The target was a YCII-related domain-containing protein from Sphingomonadales.

Target sequence: MPSFILSLRYIAPIEAVDALLAEHVDWLKAGHEAGHLIGWGRKVPREGGIVFARGESREAVAALAGNDPFVKGGVAEVDVIEWAPTFLSTGIEGLAE

Starting nanobody (numbered sequentially along the chain): EVQLLESGGGEVQPGGSLRLSCAASGFTFSENLMSWYRQAPGKQREWVSIITAKGITVYAESVKGRFTISRDNAKNTLYLQMSSLRAEDTAVYYCARREAIITPTLKLRIKTYWGQGTLVTVKP

Backbone model:
Amino acid sequence: MPSFILSLRYIAPIEAVDALLAEHVDWLKAGHEAGHLIGWGRKVPREGGIVFARGESREAVAALAGNDPFVKGGVAEVDVIEWAPTFLSTGIEGLAE
Amino acid sequence: EVQLLESGGGEVQPGGSLRLSCAASGFTFSENLMSWYRQAPGKQREWVSIITAKGITVYAESVKGRFTISRDNAKNTLYLQMSSLRAEDTAVYYCARREAIITPTLKLRIKTYWGQGTLVTVKP
Repeated sequence: MPSFILSLRYIAPIEAVDALLAEHVDWLKAGHEAGHLIGWGRKVPREGGIVFARGESREAVAALAGNDPFVKGGVAEVDVIEWAPTFLSTGIEGLAE
Repeated sequence: EVQLLESGGGEVQPGGSLRLSCAASGFTFSENLMSWYRQAPGKQREWVSIITAKGITVYAESVKGRFTISRDNAKNTLYLQMSSLRAEDTAVYYCARREAIITPTLKLRIKTYWGQGTLVTVKP
């Protein structure tokens, strides 16, 4: 299954982002349970987030990202970046499955 | 097409109140995050308040406790109740809808639709 990085950029005040954070976390957890979202974290400085994803196609992952409450709520934009891992350290092989 | 029409602006004394309205059409109002922004002369447009589709409200620190955002989904109308108005609240107030779109290159982008604005003047 192809591997992706979702690069989120906040385009609203951080207070508006925080108001949607609980729903965004629910979306992350649901995506993880479905096997599509593998890992995630905040950018430093806090200007957005990074999400590791897997999906059947770029179109499918873009549709999944479009359901993110941050995106539906208009507080974040997302670049969908397909990557082909060449090397993964022991313990993170699942990023390439 | 998306249309947003603000009304309810005017002149008011310090400490006074106004209620702004925004009539919305051309999209499914009840499913959208709606917001108020304002722009004082010579300044950048700044956000004031946001209300989510589920009714969660967020306010800029400068207006918290004085302004109340609300929505009436049956009338496709967004409101801003302003009280305890101050001179620094003088601005053109804009209703905004922010729509998520997928570009032809499969990027997730936000398109913002603005109303024409309604002027609020708080006299010295």

All structures and binding effects described here were computed, and none was measured experimentally.

The first mutant combined I102F, K107N and R109Q in the nanobody's CDR3. Ile102 had grazed target Ala62, and Lys107 target Val78 and Asp79. Arg109, though near the target's Arg9, had lain against its Glu77, hydrogen-bonded to its Val78 backbone and formed a salt bridge with its Asp79. Predicted affinity fell sharply, and the starting design remained the baseline. No reliable pose emerged, so loss of the salt bridge was only a plausible cause.

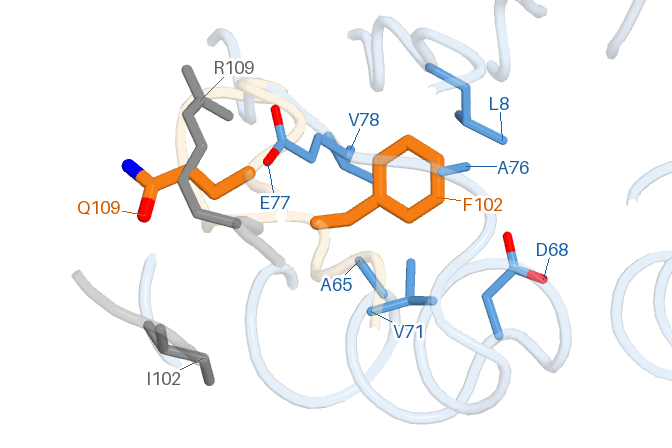
R109Q and I102F laid onto the starting pose near target Ala65, Glu77 and Val78, with old side chains gray, new ones orange and target residues blue. Each close-up shows one of several predicted models, with close polar atoms joined by dashes; the text counts only contacts that most of the models share.

Next came N32G, A53Y, K107N and L108I. Asn32 in CDR1 and Ala53 in CDR2 had lacked steady contacts, and Lys107 had only its glancing ones. Leu108 had touched target Ala62, Ala65, Gly66 and Val71 while pairing backbones with Val78. The modelled interaction got stronger, and this became the baseline.

Gly32 now brushed target Lys72, Tyr53 rested on target Lys72 and Gly73, and Ile108 kept the backbone pairing over a smaller footprint. Asn107 hydrogen-bonded to the target's Arg58 and Val80 backbone, and binder Thr105 also bonded to Arg58. A neutral amide probably suited that arginine better than lysine had, and together the gains apparently outweighed a lost salt bridge between binder Lys54 and target Glu23.

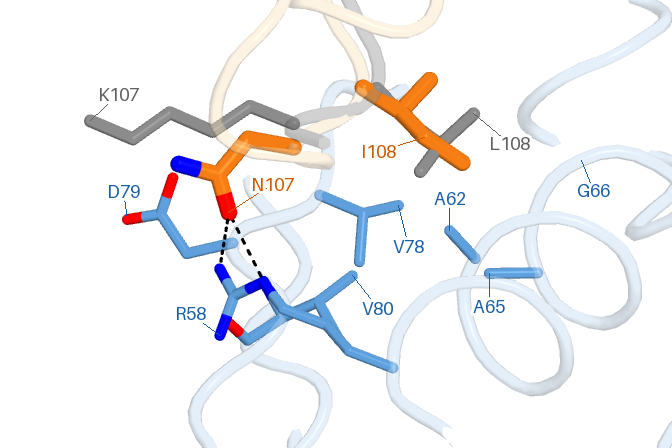
L108I and K107N beside target Arg58, Ala65, Val78 and Val80.

R98G, A100R and I108V followed. Arg98 had hydrogen-bonded to the target backbone at Ile11 and Gly74, Ala100 had skimmed target Val71, and Ile108 had covered target Ala65, Val71 and Val78. This mutant underperformed in silico. Gly98 made no lasting contact and Val108 fell short of Ala65. Arg100 bonded to the backbone of target Gly66 but approached target Lys72, so repulsion may have compounded the losses.

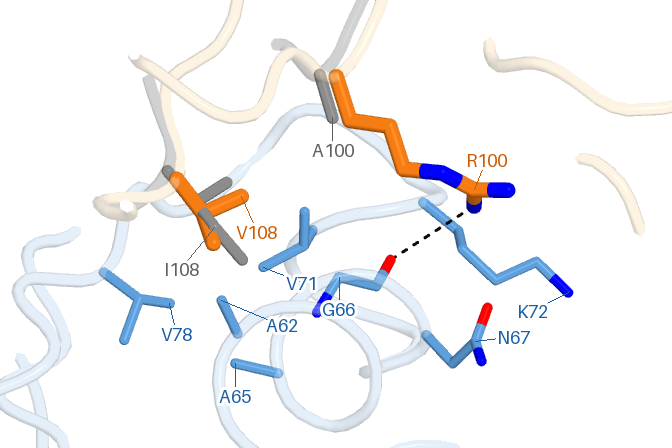
I108V and A100R among target Ala65, Gly66, Val71 and Lys72.

R98T and T105S replaced the same backbone-binding arginine and the threonine whose main chain bonded to target Arg58. Predicted affinity increased, and both mutations were carried forward. Thr98 held target Gly74 but not Ile11, while Ser105 preserved the Arg58 bond. In CDR1, Gly32 gained a main-chain hydrogen bond with target Lys72, and Leu33 settled against target Ala16 and Val75. The shorter residue at 98 may have let that loop seat more closely.

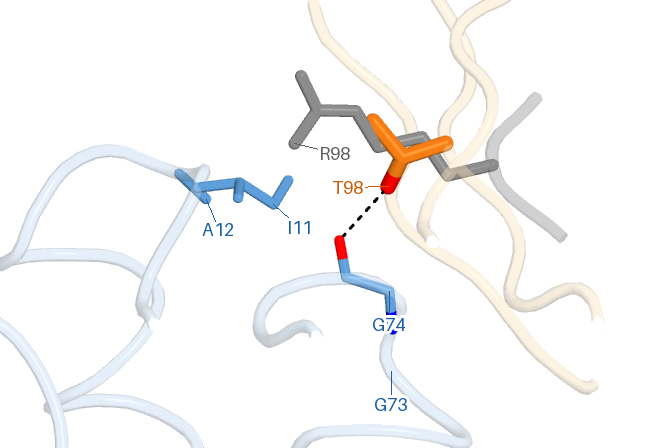
R98T next to target Ile11, Ala12, Gly73 and Gly74.

Another mutant carried G32S, L106G and N107K. Gly32 had bonded to target Lys72, Leu106 had leaned on target Arg58 and Glu59, and Asn107 had linked target Arg58 and Val80. The modelled interface deteriorated badly. Ser32 lost its hold, Gly106 scarcely reached the surface, and Lys107 lay against target Asp79 without the amide's hydrogen bonds. Both CDR1 and CDR3 seemed to have loosened.

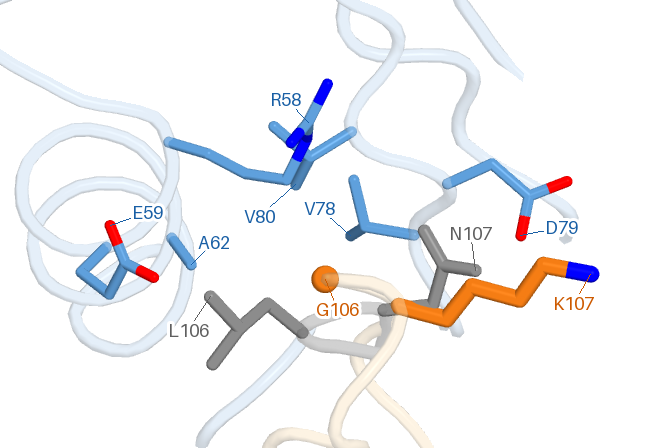
L106G and N107K facing target Arg58, Glu59, Asp79 and Val80.

Y53A, T98R and S105T each restored a starting residue. Tyr53 had covered target Leu20, Lys72 and Gly73, while Thr98 and Ser105 had bonded to target Gly74 and Arg58, respectively. Predicted affinity decreased. Thr105 behaved like serine and Arg98 regained target Ile11, but Ala53 had no steady partner, and CDR1 lost its contacts with target Lys72, Ala16 and Val75. The salt bridge from binder Lys54 to target Glu23 returned, apparently without compensating.

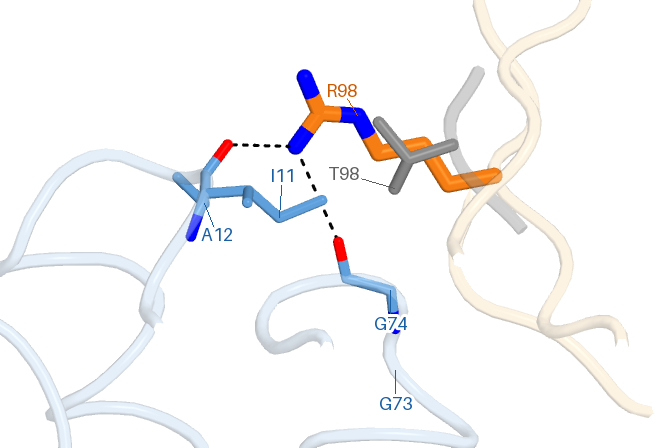
T98R alongside target Ile11 and Gly74.

G32P was then paired with T98R, changing the residues bonded to the target backbone at Lys72 and Gly74. The result was a weaker modelled interaction. Pro32 made no stable contact, Arg98 bonded only to target Ile11, and binder Leu33 left target Ala16 and Val75. Proline lacks both an amide hydrogen and glycine's flexibility, which could have disturbed CDR1, although Arg98 had accompanied similar losses without it.

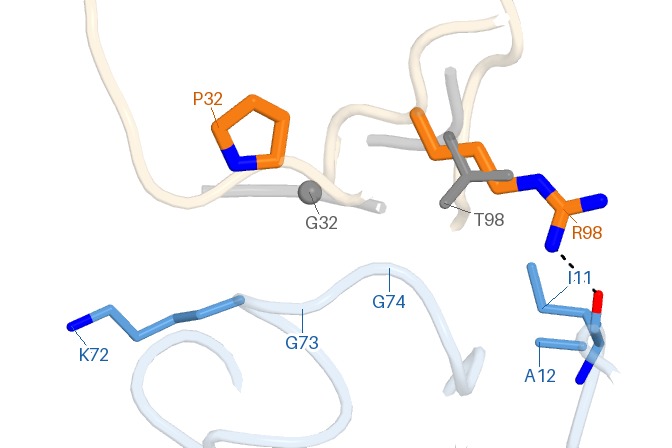
T98R and G32P near target Ile11, Lys72 and Gly74.

A100W and R109K altered the alanine resting on target Val71 and the arginine engaging target Glu77, Val78 and Asp79. In silico, the pair underperformed by a wide margin. Trp100 added contact with target Gly66, and Lys109 kept the salt bridge but lost the Val78 hydrogen bond. CDR1 again shed contacts. Charge alone may have been insufficient at 109, or the bulky indole may have shifted the binder.

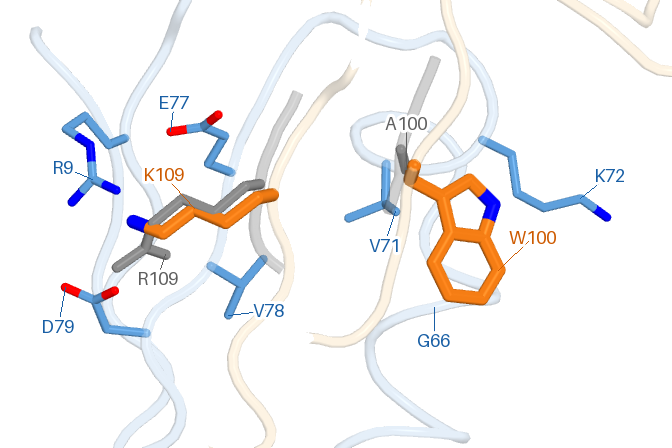
R109K and A100W with target Gly66, Val71, Val78 and Asp79.

The next combination was Y53A, T98R, A100P and L106G. On the target, Tyr53 had touched Leu20, Lys72 and Gly73, and the other binder residues had met Gly74, Val71 and the Arg58–Glu59 pair, in that order. Predicted affinity fell. Pro100 retained Val71 and Arg98 added target Ile11, but Ala53 disengaged, Gly106 made only faint contacts and CDR1 slipped. Lost side-chain packing was a likely contributor.

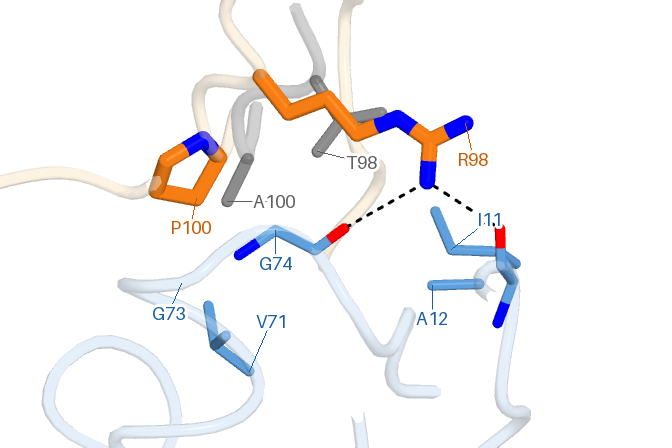
T98R and A100P beside target Ile11, Val71 and Gly74.

S30N, I102F and S105T came together. Ser30 had no regular partner, Ile102 had just reached target Ala62, and Ser105 had bonded through its backbone to target Arg58. This mutant outperformed the baseline in silico and replaced it. Asn30 stayed clear of the target and Thr105 kept the bond, while Phe102 made fuller contact with Ala62. An aromatic ring covering that small helical residue was the most visible explanation, though its effect was not isolated.

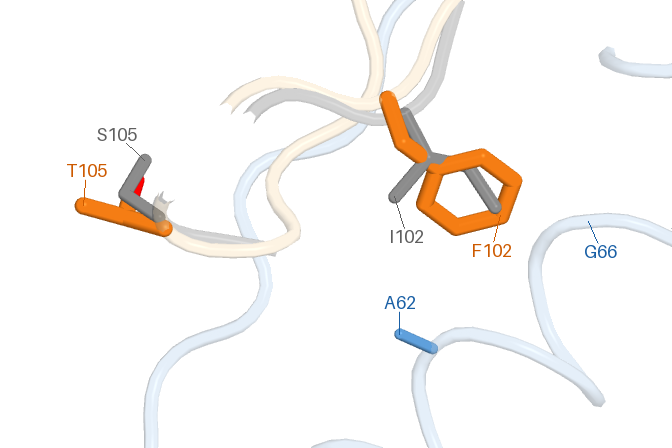
I102F and S105T with target Ala62 and Gly66.

L33N and N107Y were tried on that background. Leu33 had nestled against target Ala16 and Val75 and paired backbones with Gly73, while Asn107 had bonded to target Arg58 and Val80 and touched Asp79. The modelled interaction weakened. Asn33 found the target backbone at Lys72 and Gly73 but gave up the hydrophobic contacts, whereas Tyr107 lay on Asp79 and Val80 without hydrogen bonds. This suggested a preference for a nonpolar residue at 33 and a compact polar one at 107.

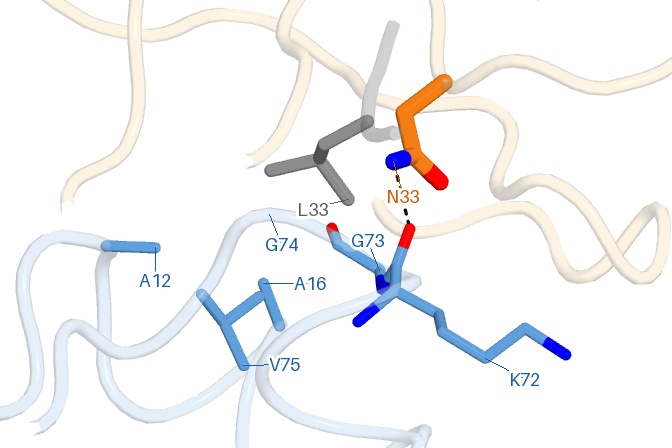
L33N among target Ala16, Lys72, Gly73 and Val75.

Y53A, K54G, L106N and N107K spanned two loops. Tyr53 had sat on target Leu20, Lys72 and Gly73, Lys54 on target Glu23, Leu106 on target Arg58 and Glu59, and Asn107 between target Arg58, Asp79 and Val80. A large decrease in predicted affinity followed. Ala53 and Gly54 both lost touch, Asn106 kept only Arg58, and Lys107 only Asp79. With CDR1 contacts also lost, the damage was probably spread across the interface.

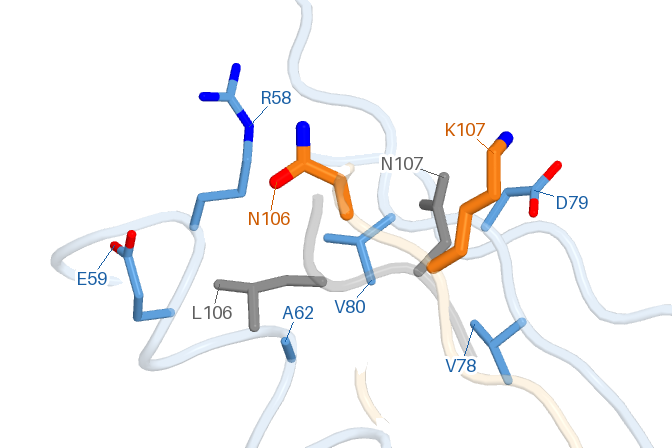
L106N and N107K opposite target Arg58, Glu59, Asp79 and Val80.

In the mutant with I56Y, T98Y, L106Y and I108N, the outgoing Ile56 had touched target Ala19, Thr98 target Gly74, and Leu106 target Arg58 and Glu59. Ile108 had occupied the target's Ala65, Val71 and Val78 patch. Predicted affinity fell steeply, and the binder could not be placed with confidence. An amide on that hydrophobic patch or crowding by the tyrosines might have been responsible, but there were no contacts to judge from.

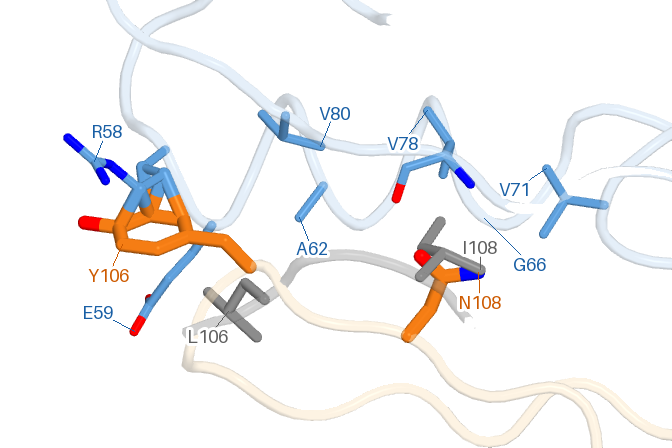
I108N and L106Y with target Arg58, Glu59, Val71 and Val78.

G32N, Y53A and N107K brought back starting residues where Gly32 had bonded to target Lys72, Tyr53 had covered target Leu20, Lys72 and Gly73, and Asn107 had bridged target Arg58 and Val80. The modelled interaction became much weaker. Neither Asn32 nor Ala53 held a contact, and Lys107 merely touched target Asp79. This supported the value of the earlier mutations as a group, without ranking them.

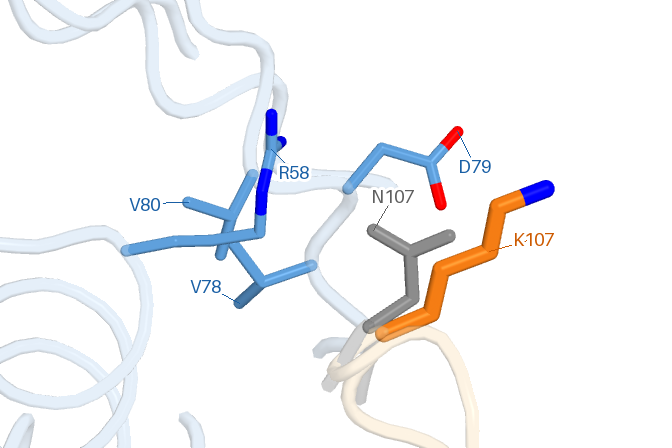
N107K near target Arg58, Val78, Asp79 and Val80.

G32S, Y53W, A100M and R109L were introduced together. Gly32 and Tyr53 had engaged the region around target Lys72, Ala100 had met target Val71, and Arg109 had run along target Glu77 to Asp79. The mutant heavily underperformed in silico. Met100 spread onto target Gly66 and Lys72, but Ser32 lost the backbone bond and Trp53 missed target Leu20. Leu109 kept only Glu77, and its hydrocarbon side chain was presumably a poor match for that acidic strand.

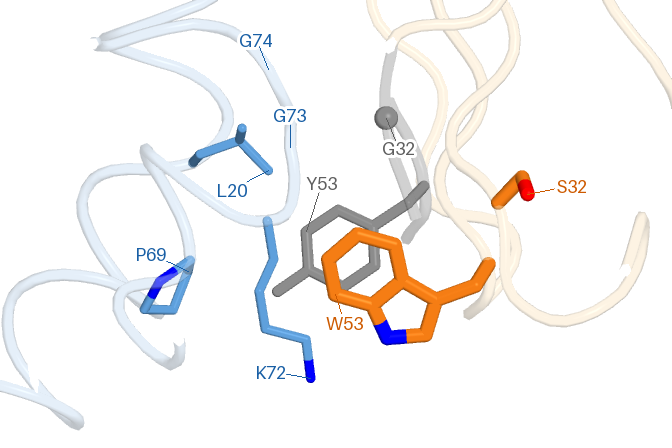
Y53W and G32S beside target Leu20, Lys72 and Gly73.

I108V, R109H and I110R changed consecutive residues along the same target strand. Ile108 had contacted target Ala65, Val71 and Val78, Arg109 target Glu77 to Asp79, and Ile110 target Ile11, Gly74, Ala76 and Glu77. Here the modelled interface deteriorated severely. Val108 lost Ala65, His109 retained only Glu77, and Arg110 bonded to the Ile11 backbone but left Gly74 and Ala76. The backbone bonds at binder positions 108 and 110 survived, implying that the side chains mattered too.

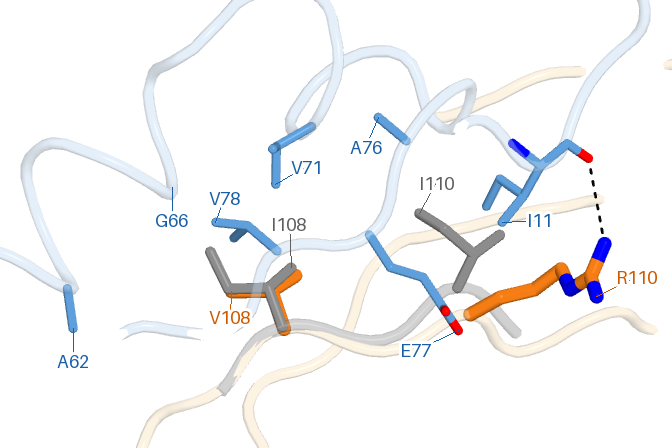
I108V and I110R against target Ile11, Val71, Glu77 and Val78.

Y53R, T98N and I108V replaced the ring on target Leu20, Lys72 and Gly73, the threonine bonded to target Gly74, and the isoleucine reaching target Ala65. There was a decrease in predicted affinity. Asn98 maintained the Gly74 bond, but Val108 again missed Ala65 and CDR1 lost contacts. Arg53 formed a salt bridge with target Glu23 while nearing the positive Lys72, probably a poor exchange for aromatic packing.

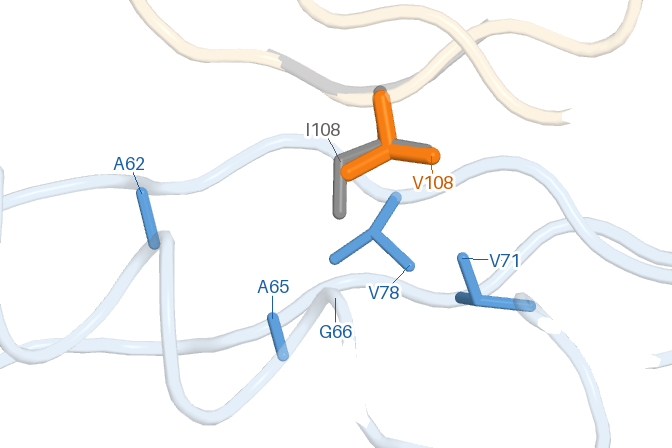
I108V amid target Ala65, Val71 and Val78.

E31Q, T52L, I56V and I108M affected a glutamate grazing target Lys72, a threonine on target Leu20, and isoleucines on target Ala19 and the Ala65 patch. The modelled interaction got weaker. Gln31 met Lys72 more fully and Leu52 kept Leu20, but Val56 hardly reached Ala19, Met108 lost Ala65, and binder Leu33 and Ile50 left target Ala16. Several small losses of hydrophobic fit may have added up.

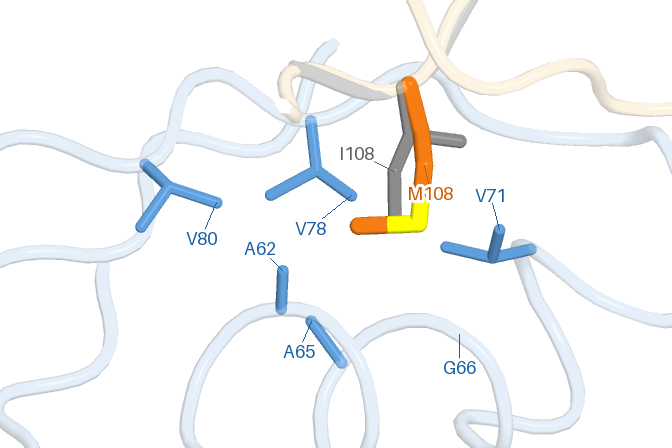
I108M with target Ala65, Val71, Val78 and Val80.

The best design overall was the baseline established by S30N, I102F and S105T. It differed from the start by S30N, N32G, A53Y, R98T, I102F, K107N and L108I, and far outperformed it in silico, with a confidently predicted interface.

Final sequence: EVQLLESGGGEVQPGGSLRLSCAASGFTFNEGLMSWYRQAPGKQREWVSIITYKGITVYAESVKGRFTISRDNAKNTLYLQMSSLRAEDTAVYYCARTEAIFTPTLNIRIKTYWGQGTLVTVKP

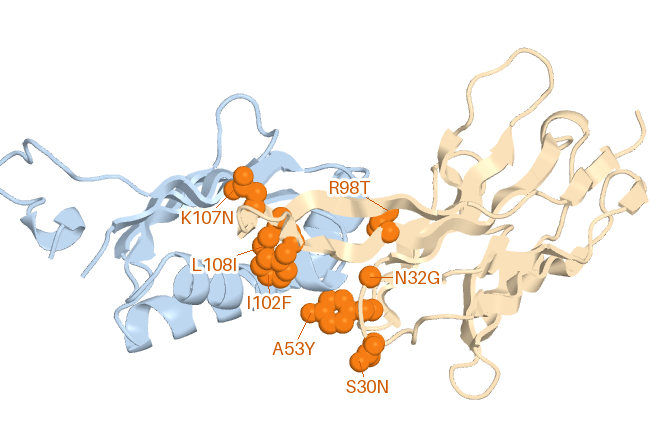
The whole final complex, with the target pale blue, the binder pale orange and side chains that differ from the start as orange spheres.

Against this target, the predictions favored a CDR3 running along the target's Glu77 to Val80 strand. That meant a hydrogen-bonding asparagine at binder position 107, isoleucines at 108 and 110 for hydrophobic fit, and arginine at 109 to reach both the backbone and target Asp79. Nearby, they favored Leu106 and Phe102 on the helix bearing target Arg58 and Ala62, a small Ala100 on target Val71, and a compact, polar Thr98 at target Gly74.

Around the target's Lys72 and Gly73, they favored a flexible Gly32 in the binder, a nonpolar Leu33 extending to target Ala16 and Val75, and an aromatic Tyr53 extending to target Leu20. Binder Trp47, Ile50 and Val58 packed around target Pro13 to Ala16 but were never varied.

Because mutations always came in groups, these preferences were inferred. The predictions generally disfavored trimming binder positions 53, 106 or 108, returning lysine to 107, replacing Arg109, or placing positive charge near target Lys72. A salt bridge to target Glu23 never rescued a mutant that had lost packing elsewhere.